# Binding the proline-rich loop and strand edge of NlpE

A lone phenylalanine interrupts a proline-rich loop in the putative lipoprotein NlpE of Phenylobacterium. That loop and the edge of a beta strand make up much of the site for the 71-residue minibinder reviewed here. All structures and outcomes below come from prediction, not from measurement.

Target sequence: MRGQVLLLGLLLLAGCSKGAEPPTAPPPPRFAPPKPPVPPPAAVVTPEAAAEPMSLTFAGTLLCADCPGIKTELTLTRKAVGWAEGAYRLTETYLERGGSSVTTGDWTTLRGDAVDDDATVYELNPDAPKTARHFLRVGDDKAIRVLDGDMKTLPKGLPDTLNRVR

Starting binder: QERVRVRVGGYDIEIFRPSSARIRRQADERRPDGRTRMAIRLIAPDGIYRFSFEFDPAGRLVRASRKVIEL

Predicted complex (target, then binder):
């Protein structure tokens, strides 16, 4: 009675009560402490050209699921000279459907798309992912192209381009 | 969690994230005083995690931080 029955009863009760608790949530995303580089590279810092305009305006007609197109104008305004982020203004007019909208918010610049780690991508609404939109920089801001949710260009032949208009 | 390595200003940064999280690498930004800023955003189901890195003019890492914005 003393050793075996008491030990079995106690272990079962303690195990059942404690073991029924679900696993803890997975740890949040983190980064490891960075290691310093082996000899510092001769960093070629290419200054962003001082001639970069404070704002860029692109215009064109984009794909519409239920209309002939969306007449679109996007202005990206830098927060300060040479900055890669700031405020945007987006004007969209749904052709032959009636209705237009003006949207404003924040934009930033990303490095990399789905196929090119060095691509320049403009991102609208970086802090609101469900409304975020992405545009691939073409040339030296000659145009921008719509990217999908996977950072891929649209299928060939679909209207995806806004041309620099100033 | 997955371990992902990202090159940031001459440093290799190991990031631990759920496989469903999307990574957004910010373009580097050179400030007028010669400092450089870089950031990585992770878009996870529970929020946006911003890992920020600041480099002095010699390219040495002087600040690294993590912020979270809950969705």
């Amino acid at each position: 009675m003393r050793g075996q029955v008491l030990l079995l009863g106690l272990l079962l009760l303690a195990g059942c009560s404690k073991g029924a608790e679900p696993p803890t949530a997975p740890p949040p995303p983190r980064f490891a402490p960075p290691k310093p580089p082996v000899p510092p590279p001769a960093a070629v810092v290419t200054p962003e050209a001082a001639a970069e305009p404070m704002s860029l305006t692109f215009a064109g007609t984009l794909l519409c699921a239920d209309c002939p197109g969306i007449k679109t104008e996007l202005t990206l305004t830098r927060k300060a000279v040479g900055w890669a982020e700031g405020a945007y203004r987006l004007t969209e007019t749904y052709l032959e459907r009636g209705g237009s909208s003006v949207t404003t918010g924040d934009w930033t610049t990303l490095r990399g798309d789905a196929v090119d780690d060095d691509a320049t991508v403009y991102e609208l609404n970086p802090d609101a992912p469900k409304t975020a939109r992405h545009f691939l920089r073409v040339g030296d801001d000659k145009a921008i192209r719509v990217l999908d949710g996977d950072m891929k260009t649209l299928p060939k032949g679909l209207p995806d381009t806004l041309n620099r208009v100033r | 969690q997955e371990r992902v390595r990202v090159r940031v200003g001459g440093y290799d940064i190991e990031i631990f994230r759920p496989s469903s999280a999307r990574i957004r690498r910010q373009a580097d930004e050179r400030r007028p005083d010669g400092r450089t800023r870089m950031a990585i955003r992770l878009i996870a189901p529970d929020g946006i995690y911003r890992f920020s890195f600041e480099f002095d003019p010699a390219g040495r890492l002087v600040r690294a931080s993590r912020k979270v914005i809950e969705l």

At the start, binder Ile13, Phe53 and Ala64 gather around that phenylalanine, target Phe31. Binder Glu14 and Phe16 pair with the loop's backbone, while Arg25 and Ala27 pair with the target strand at Arg111 and Thr109.

## The strand edge and the start of the loop

Step 1 scores Q26H. Verdict: a predicted gain, and a new running best. Gln26, on binder strand 3, hydrogen-bonds to target Thr108, whereas histidine rests against both Thr108 and Leu110. Its flat ring probably covers this partly nonpolar patch better than a flexible amide does.

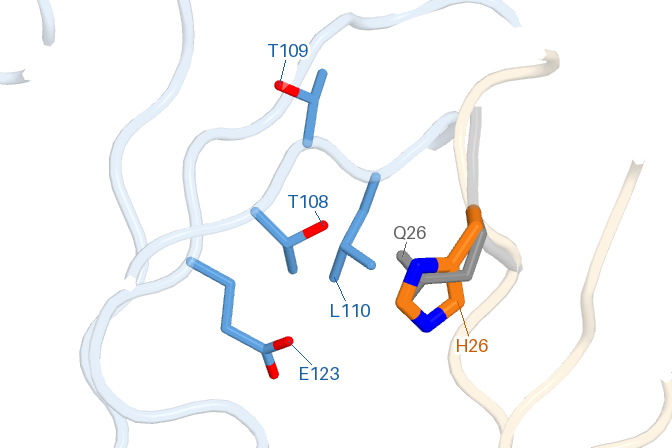
Q26H beside target Thr108, Thr109, Leu110 and Glu123, with the old side chain gray, the new one orange and target residues blue. In every panel, a dashed line is a polar contact in that particular model; some don't hold up in repeat predictions, and the text doesn't count them.

If we introduce Y49F in step 2, the prediction is looser binding, so tyrosine stays. The ring, on strand 6, still meets target Pro29 and adds Pro28. Elsewhere, binder Arg24 loses its salt bridge to target Glu123 and binder Tyr11 leaves target Pro41, which may outweigh the added packing.

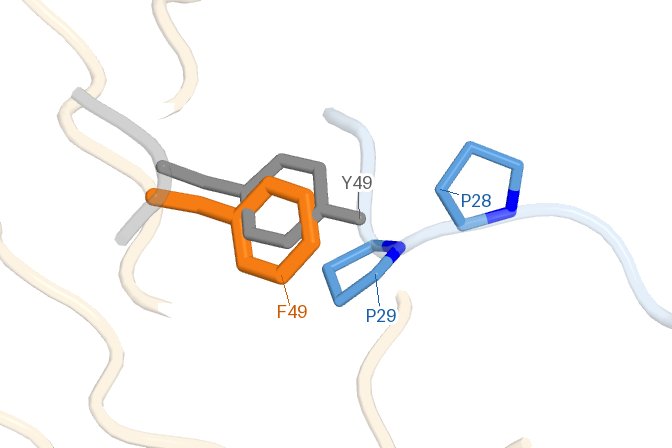
Y49F beside target Pro28 and Pro29.

## The binder's strands and the turn after strand 3

The computed outcome of D28H with R30I, step 3, is a greatly destabilized complex, and both are dropped. Binder Asp28, in a loop, has no lasting target contact, and binder Arg30, on strand 4, only grazes target Val44 and Val45. The variant cannot be placed reliably, which such sparse contacts do not explain.

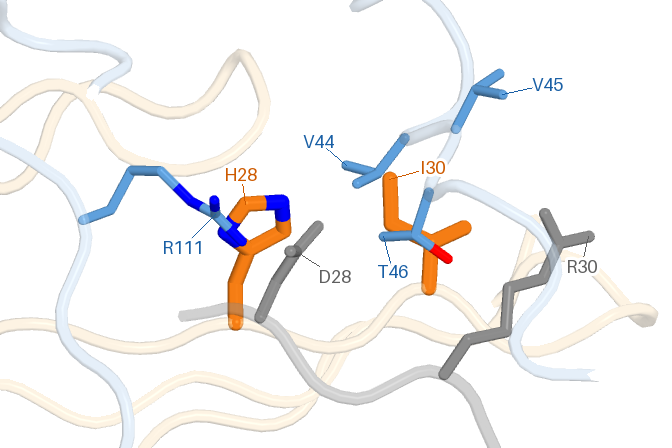
R30I and D28H laid onto the earlier pose, near target Val44, Val45, Thr46 and Arg111.

For the Y11E, R24H and T36F variant of step 4, predicted binding deteriorates sharply. In the running best, binder Tyr11 lies along target Lys35, Pro36, Pro37 and Pro41, Arg24 reaches target Leu110 and Glu123, and Thr36 brushes target Val44. No dependable arrangement emerges for the variant. Losing the ring or the salt bridge could be responsible, but neither is isolated.

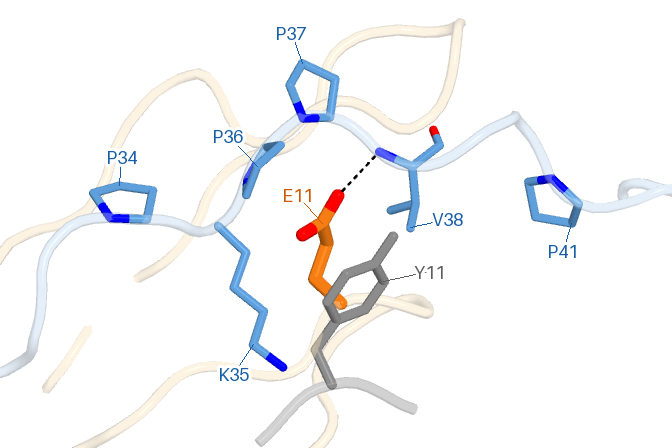
Y11E beside target Pro34 through Val38 and Pro41.

In step 5, the binder with I15W, F16W and R25N is predicted to fall far below the running best. Beforehand, Ile15 skims the target loop, Phe16 pairs with target Arg30, and Arg25 engages target Arg111 and Asp117. Afterwards the binding mode is uncertain. Adjacent tryptophans may crowd strand 2, or asparagine may lack arginine's reach.

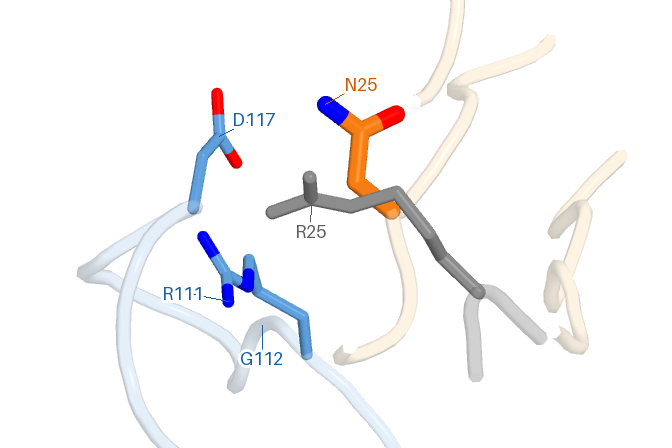
R25N beside target Arg111, Gly112 and Asp117.

Step 6 scores R30W alone. Verdict: a large predicted loss, with no trustworthy placement. Binder Arg30 therefore matters more than its faint contact with target Val44 and Val45 suggests. Its charge or flexibility may support the binder's own sheet, and its removal could also account for step 3.

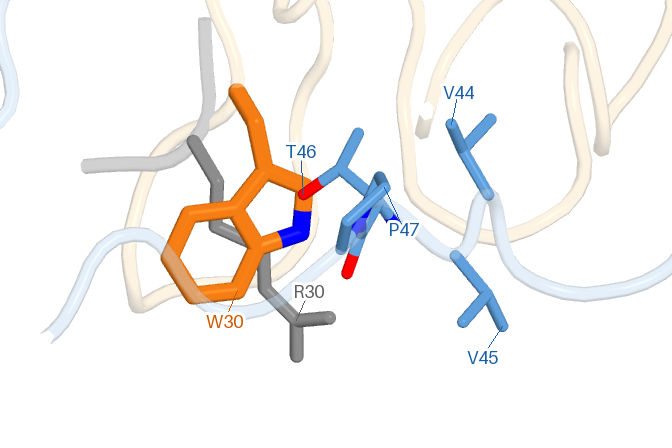
R30W laid onto the earlier pose, near target Val44 through Pro47.

If we introduce D28P in step 7, we see tighter predicted binding, and it joins Q26H in the running best. Aspartate has no steady partner here, and proline only brushes target Arg111. Nearby, binder Arg25 trades packing against Arg111 for a salt bridge to target Asp117. Proline restricts the backbone, so it may steady the turn beside the paired strand.

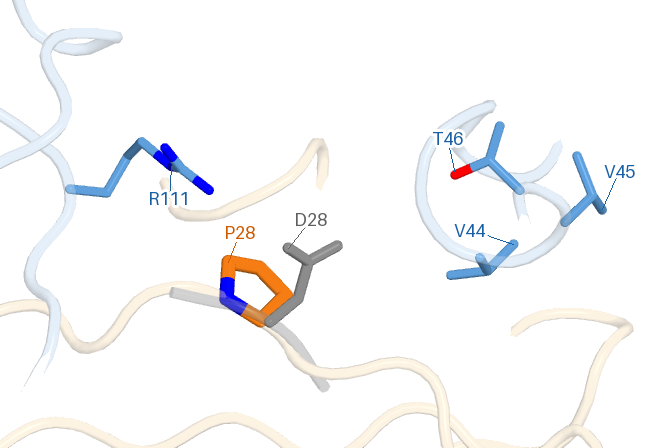
D28P near target Val44, Val45, Thr46 and Arg111.

The modelled outcome of G9M, F16L and P28L, step 8, is strong destabilization, and none is kept. Leu16 preserves phenylalanine's backbone bond and packing with target Arg30, but Met9 and Leu28 lose their predecessors' light contacts. Replacing a glycine and a proline may reshape the binder's loops, though the smaller side chain at 16 could contribute.

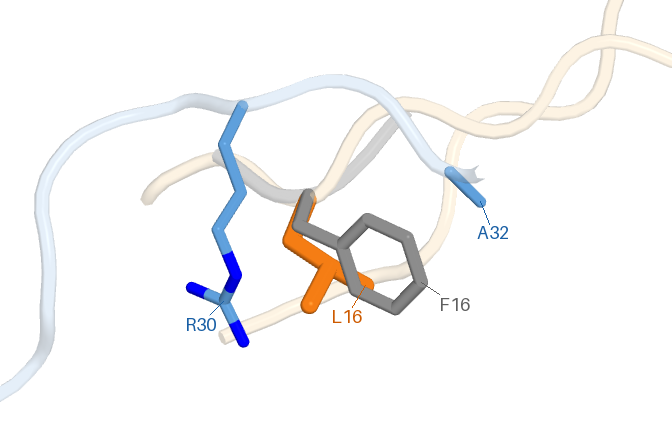
F16L beside target Arg30 and Ala32.

For the I13F variant of step 9, predicted binding persists about unchanged, and isoleucine stays. The ring keeps the contact with target Pro34 and adds Phe31, while binder Ala64 loses touch with Phe31. One contact may simply replace another.

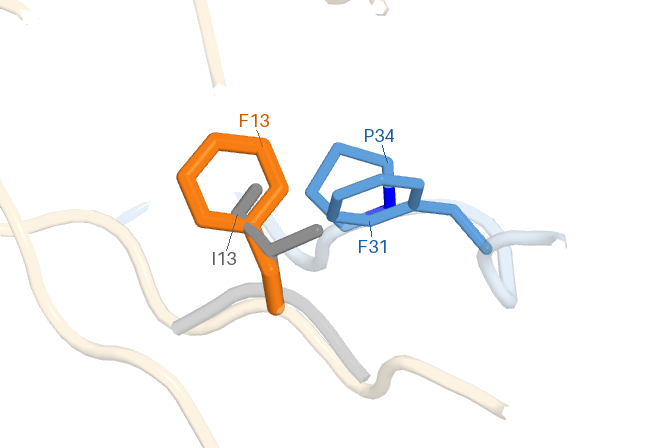
I13F beside target Phe31 and Pro34.

The binder with E29P and R30F, step 10, is expected to underperform the running best by a wide margin. On strand 4, Glu29 grazes target Trp83 and Arg30 now rests on target Val44 and Val45, but the variant finds no convincing position. Proline can disrupt a strand, although losing the arginine may be enough.

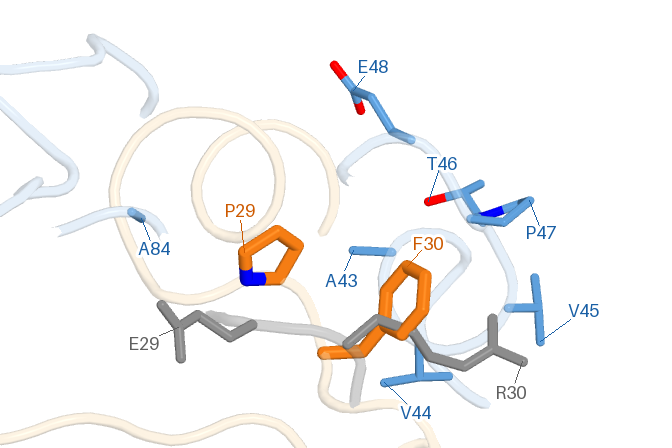
R30F and E29P laid onto the earlier pose, near target Ala43 through Glu48 and Ala84.

Step 11 scores R25A, R30H and F51D. Verdict: a heavy predicted loss, again without a reliable complex. Alanine cannot form Arg25's salt bridge to target Asp117, and aspartate puts a charge where Phe51 lies against target Pro29, Arg30 and Phe31. Binder Arg30 is also replaced, so no single cause can be assigned.

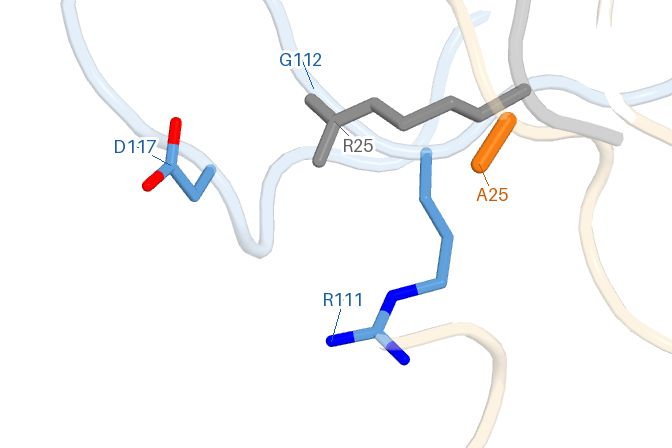
R25A beside target Arg111, Gly112 and Asp117.

## Strands 2 and 6 along the proline-rich loop

Introducing Y49D and F53Y in step 12 gives tighter predicted binding, and both are carried forward. The pose shifts. Position 49 exchanges packing on target Pro29 for a salt bridge to target Arg30, plus packing on Phe31 and a hydrogen bond to its backbone. Position 53 moves from target Phe31 and Pro34 to Pro37.

Binder Asp12 now pairs with the backbone of target Val38, and Tyr11 meets target Pro39 and Pro40. Aromatic rings sit well against prolines, so the gain plausibly reflects this whole new alignment. Neither mutation can claim it alone.

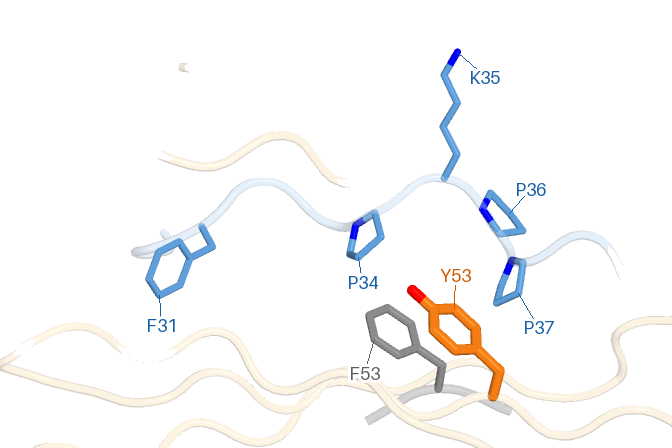
F53Y beside target Phe31 and Pro34 through Pro37.

The predicted outcome of D12L, R41V and D49W, step 13, is a much less stable complex, and the set is discarded. No clear pose shows whether position 12 still pairs with target Val38. Valine cannot reproduce Arg41's salt bridge to target Glu123 or its hydrogen bond to Pro126, and tryptophan lacks Asp49's carboxylate, so both parts of the site may suffer.

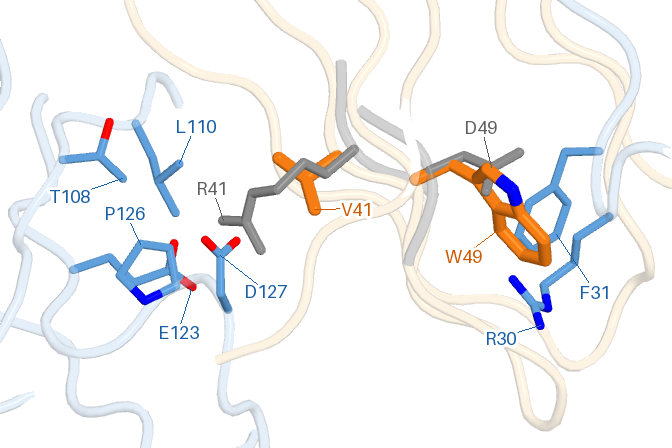
R41V and D49W laid onto the earlier pose, near target Arg30, Phe31, Glu123 and Pro126.

For the D12E and G59A variant of step 14, binding is expected to stay much the same, and neither is adopted. Glu12 keeps the bond to target Val38, which uses only backbone atoms. Ala59 meets target Pro39 more fully than glycine does, perhaps offset by binder Glu14 losing its backbone bond and packing with target Lys35.

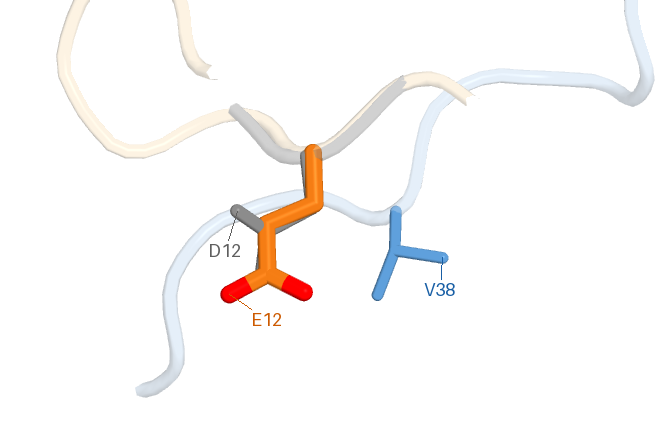
D12E beside target Val38.

In step 15, the binder with G10M, D12T and D49L underperforms the running best in prediction and is set aside. Met10 turns glycine's glancing contacts into packing on target Pro40, Val44 and Val45, and Thr12 still pairs with Val38. Leu49 touches target Phe31 but gives up aspartate's polar bonds, and binder Arg50 loses its salt bridge to target Glu85. The added nonpolar contact apparently does not make up for these losses.

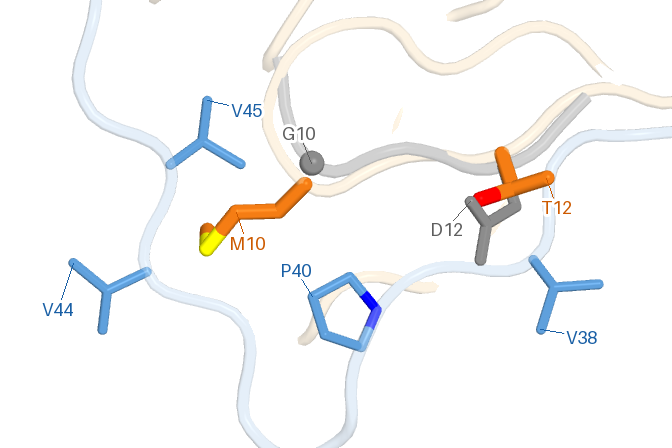
G10M and D12T near target Val38, Pro40, Val44 and Val45.

## The target's Trp83 loop and the rim of the site

Step 16 scores I15M, E29N and R66V. Verdict: a predicted gain, and all enter the running best. Met15 stays on target Pro34, and position 66 remains only just in contact with target Pro29. Asn29 keeps glutamate's packing on target Trp83 and Ala84, removes a negative charge near Glu85, and hydrogen-bonds to the backbone of Gly82 and Ala84.

That is the likeliest source of the gain, though it is not isolated. Binder Asp49 also swaps its salt bridge with target Arg30 for a bond to that residue's backbone, so the bridge itself seems dispensable.

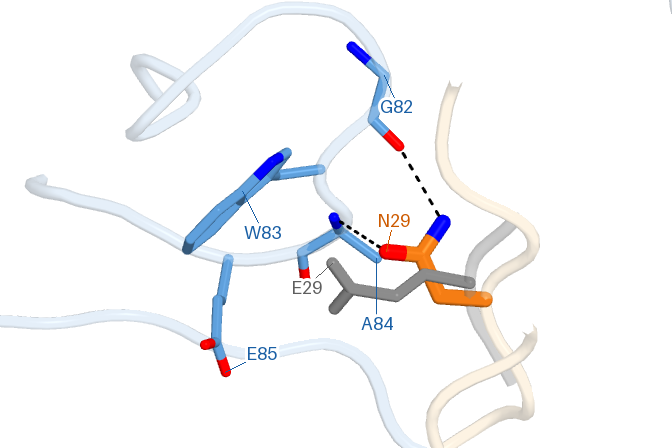
E29N beside target Gly82, Trp83, Ala84 and Glu85.

If we introduce D12A in step 17, modelled binding holds steady, and aspartate remains. Alanine makes the same backbone bond to target Val38, suggesting that the side chain here contributes little.

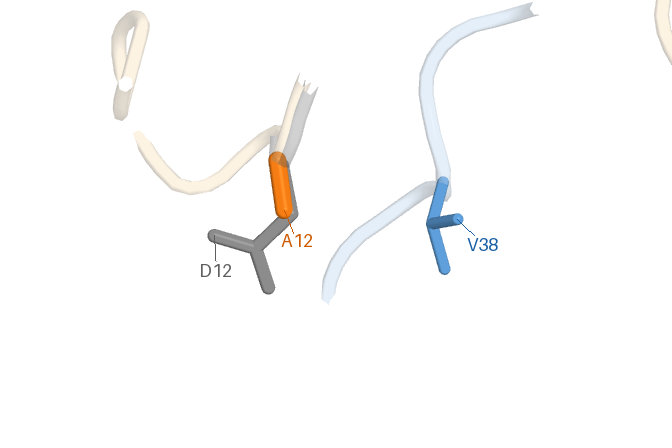
D12A beside target Val38.

The computed outcome of F55M, step 18, is an essentially unchanged complex, so phenylalanine stays. Phe55, on strand 6, lies against target Pro37 and Pro39, while methionine finds no lasting partner. Binder Tyr11 covers the same prolines, which may make this ring redundant.

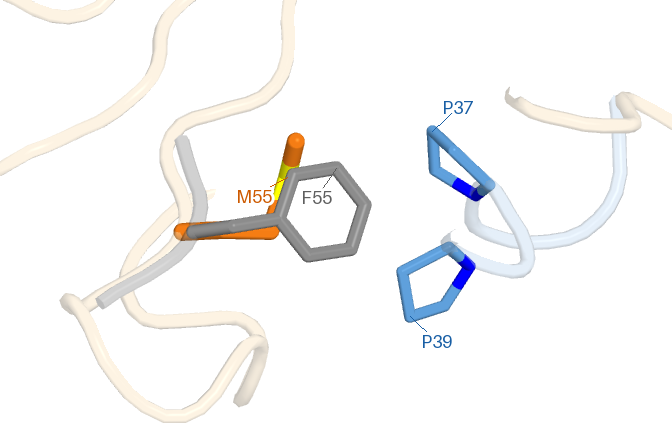
F55M near target Pro37 and Pro39.

For the E14V and V68N variant of step 19, predicted binding is about level, and the running best stands. Val14 loses glutamate's salt bridge to target Lys35 but retains the backbone bond and packing. Asn68 only skims target Pro27 through Pro29, where valine sits more closely. Neither lost interaction appears essential.

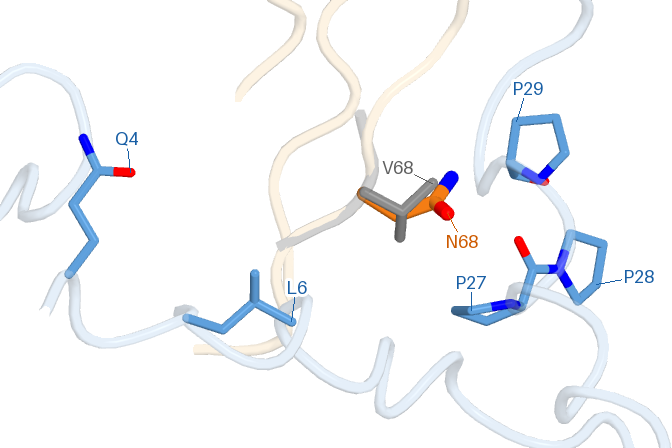
V68N near target Gln4, Leu6, Pro27, Pro28 and Pro29.

## The whole interface

The best design carries I15M, Q26H, D28P, E29N, Y49D, F53Y and R66V. It is predicted to bind far better than the start, and its interface is modelled with confidence.

Final binder: QERVRVRVGGYDIEMFRPSSARIRRHAPNRRPDGRTRMAIRLIAPDGIDRFSYEFDPAGRLVRASVKVIEL

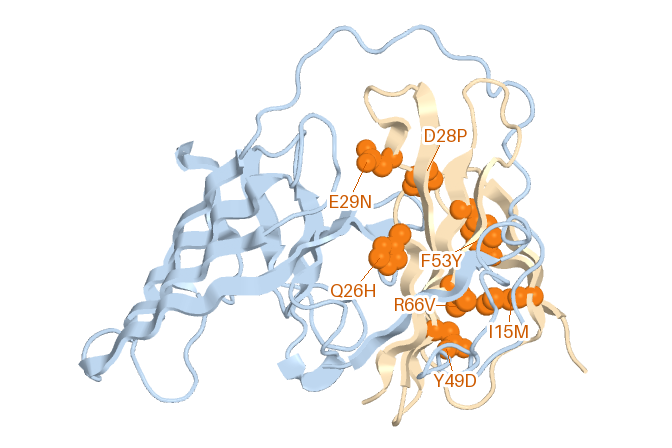
The final complex, with the target pale blue, the binder pale orange and side chains that differ from the start as orange spheres.

The predictions favor backbone pairing in two places: binder positions 12 and 14 with target Val38 and Lys35, and positions 25 and 27 with target Arg111 and Thr109. At the strand edge they favor histidine at 26 and proline at 28, each supported by a single mutation. Long, positive side chains accompany them, with binder Arg24 and Arg41 facing target Glu123 and Arg25 facing Asp117, although these are only tested in combinations.

Along the proline-rich loop, the favored design places Tyr11, Phe51 and Tyr53 against target prolines, with Pro18, Ala21, Leu42 and Ala44 around target Phe31. Short polar side chains that bond to the target's backbone appear to suit binder positions 49 (aspartate) and 29 (neutral asparagine, near target Glu85). Positions 12, 13, 14, 55, 59 and 68 accept some change with little predicted effect.

The predictions argue against replacing binder Arg30, since every variant that does so loses a reliable pose, though all precede the shift in alignment. Less directly, they disfavor shortening the interface arginines, putting acids in place of Tyr11 or Phe51, and exchanging Asp49 for a hydrophobic residue.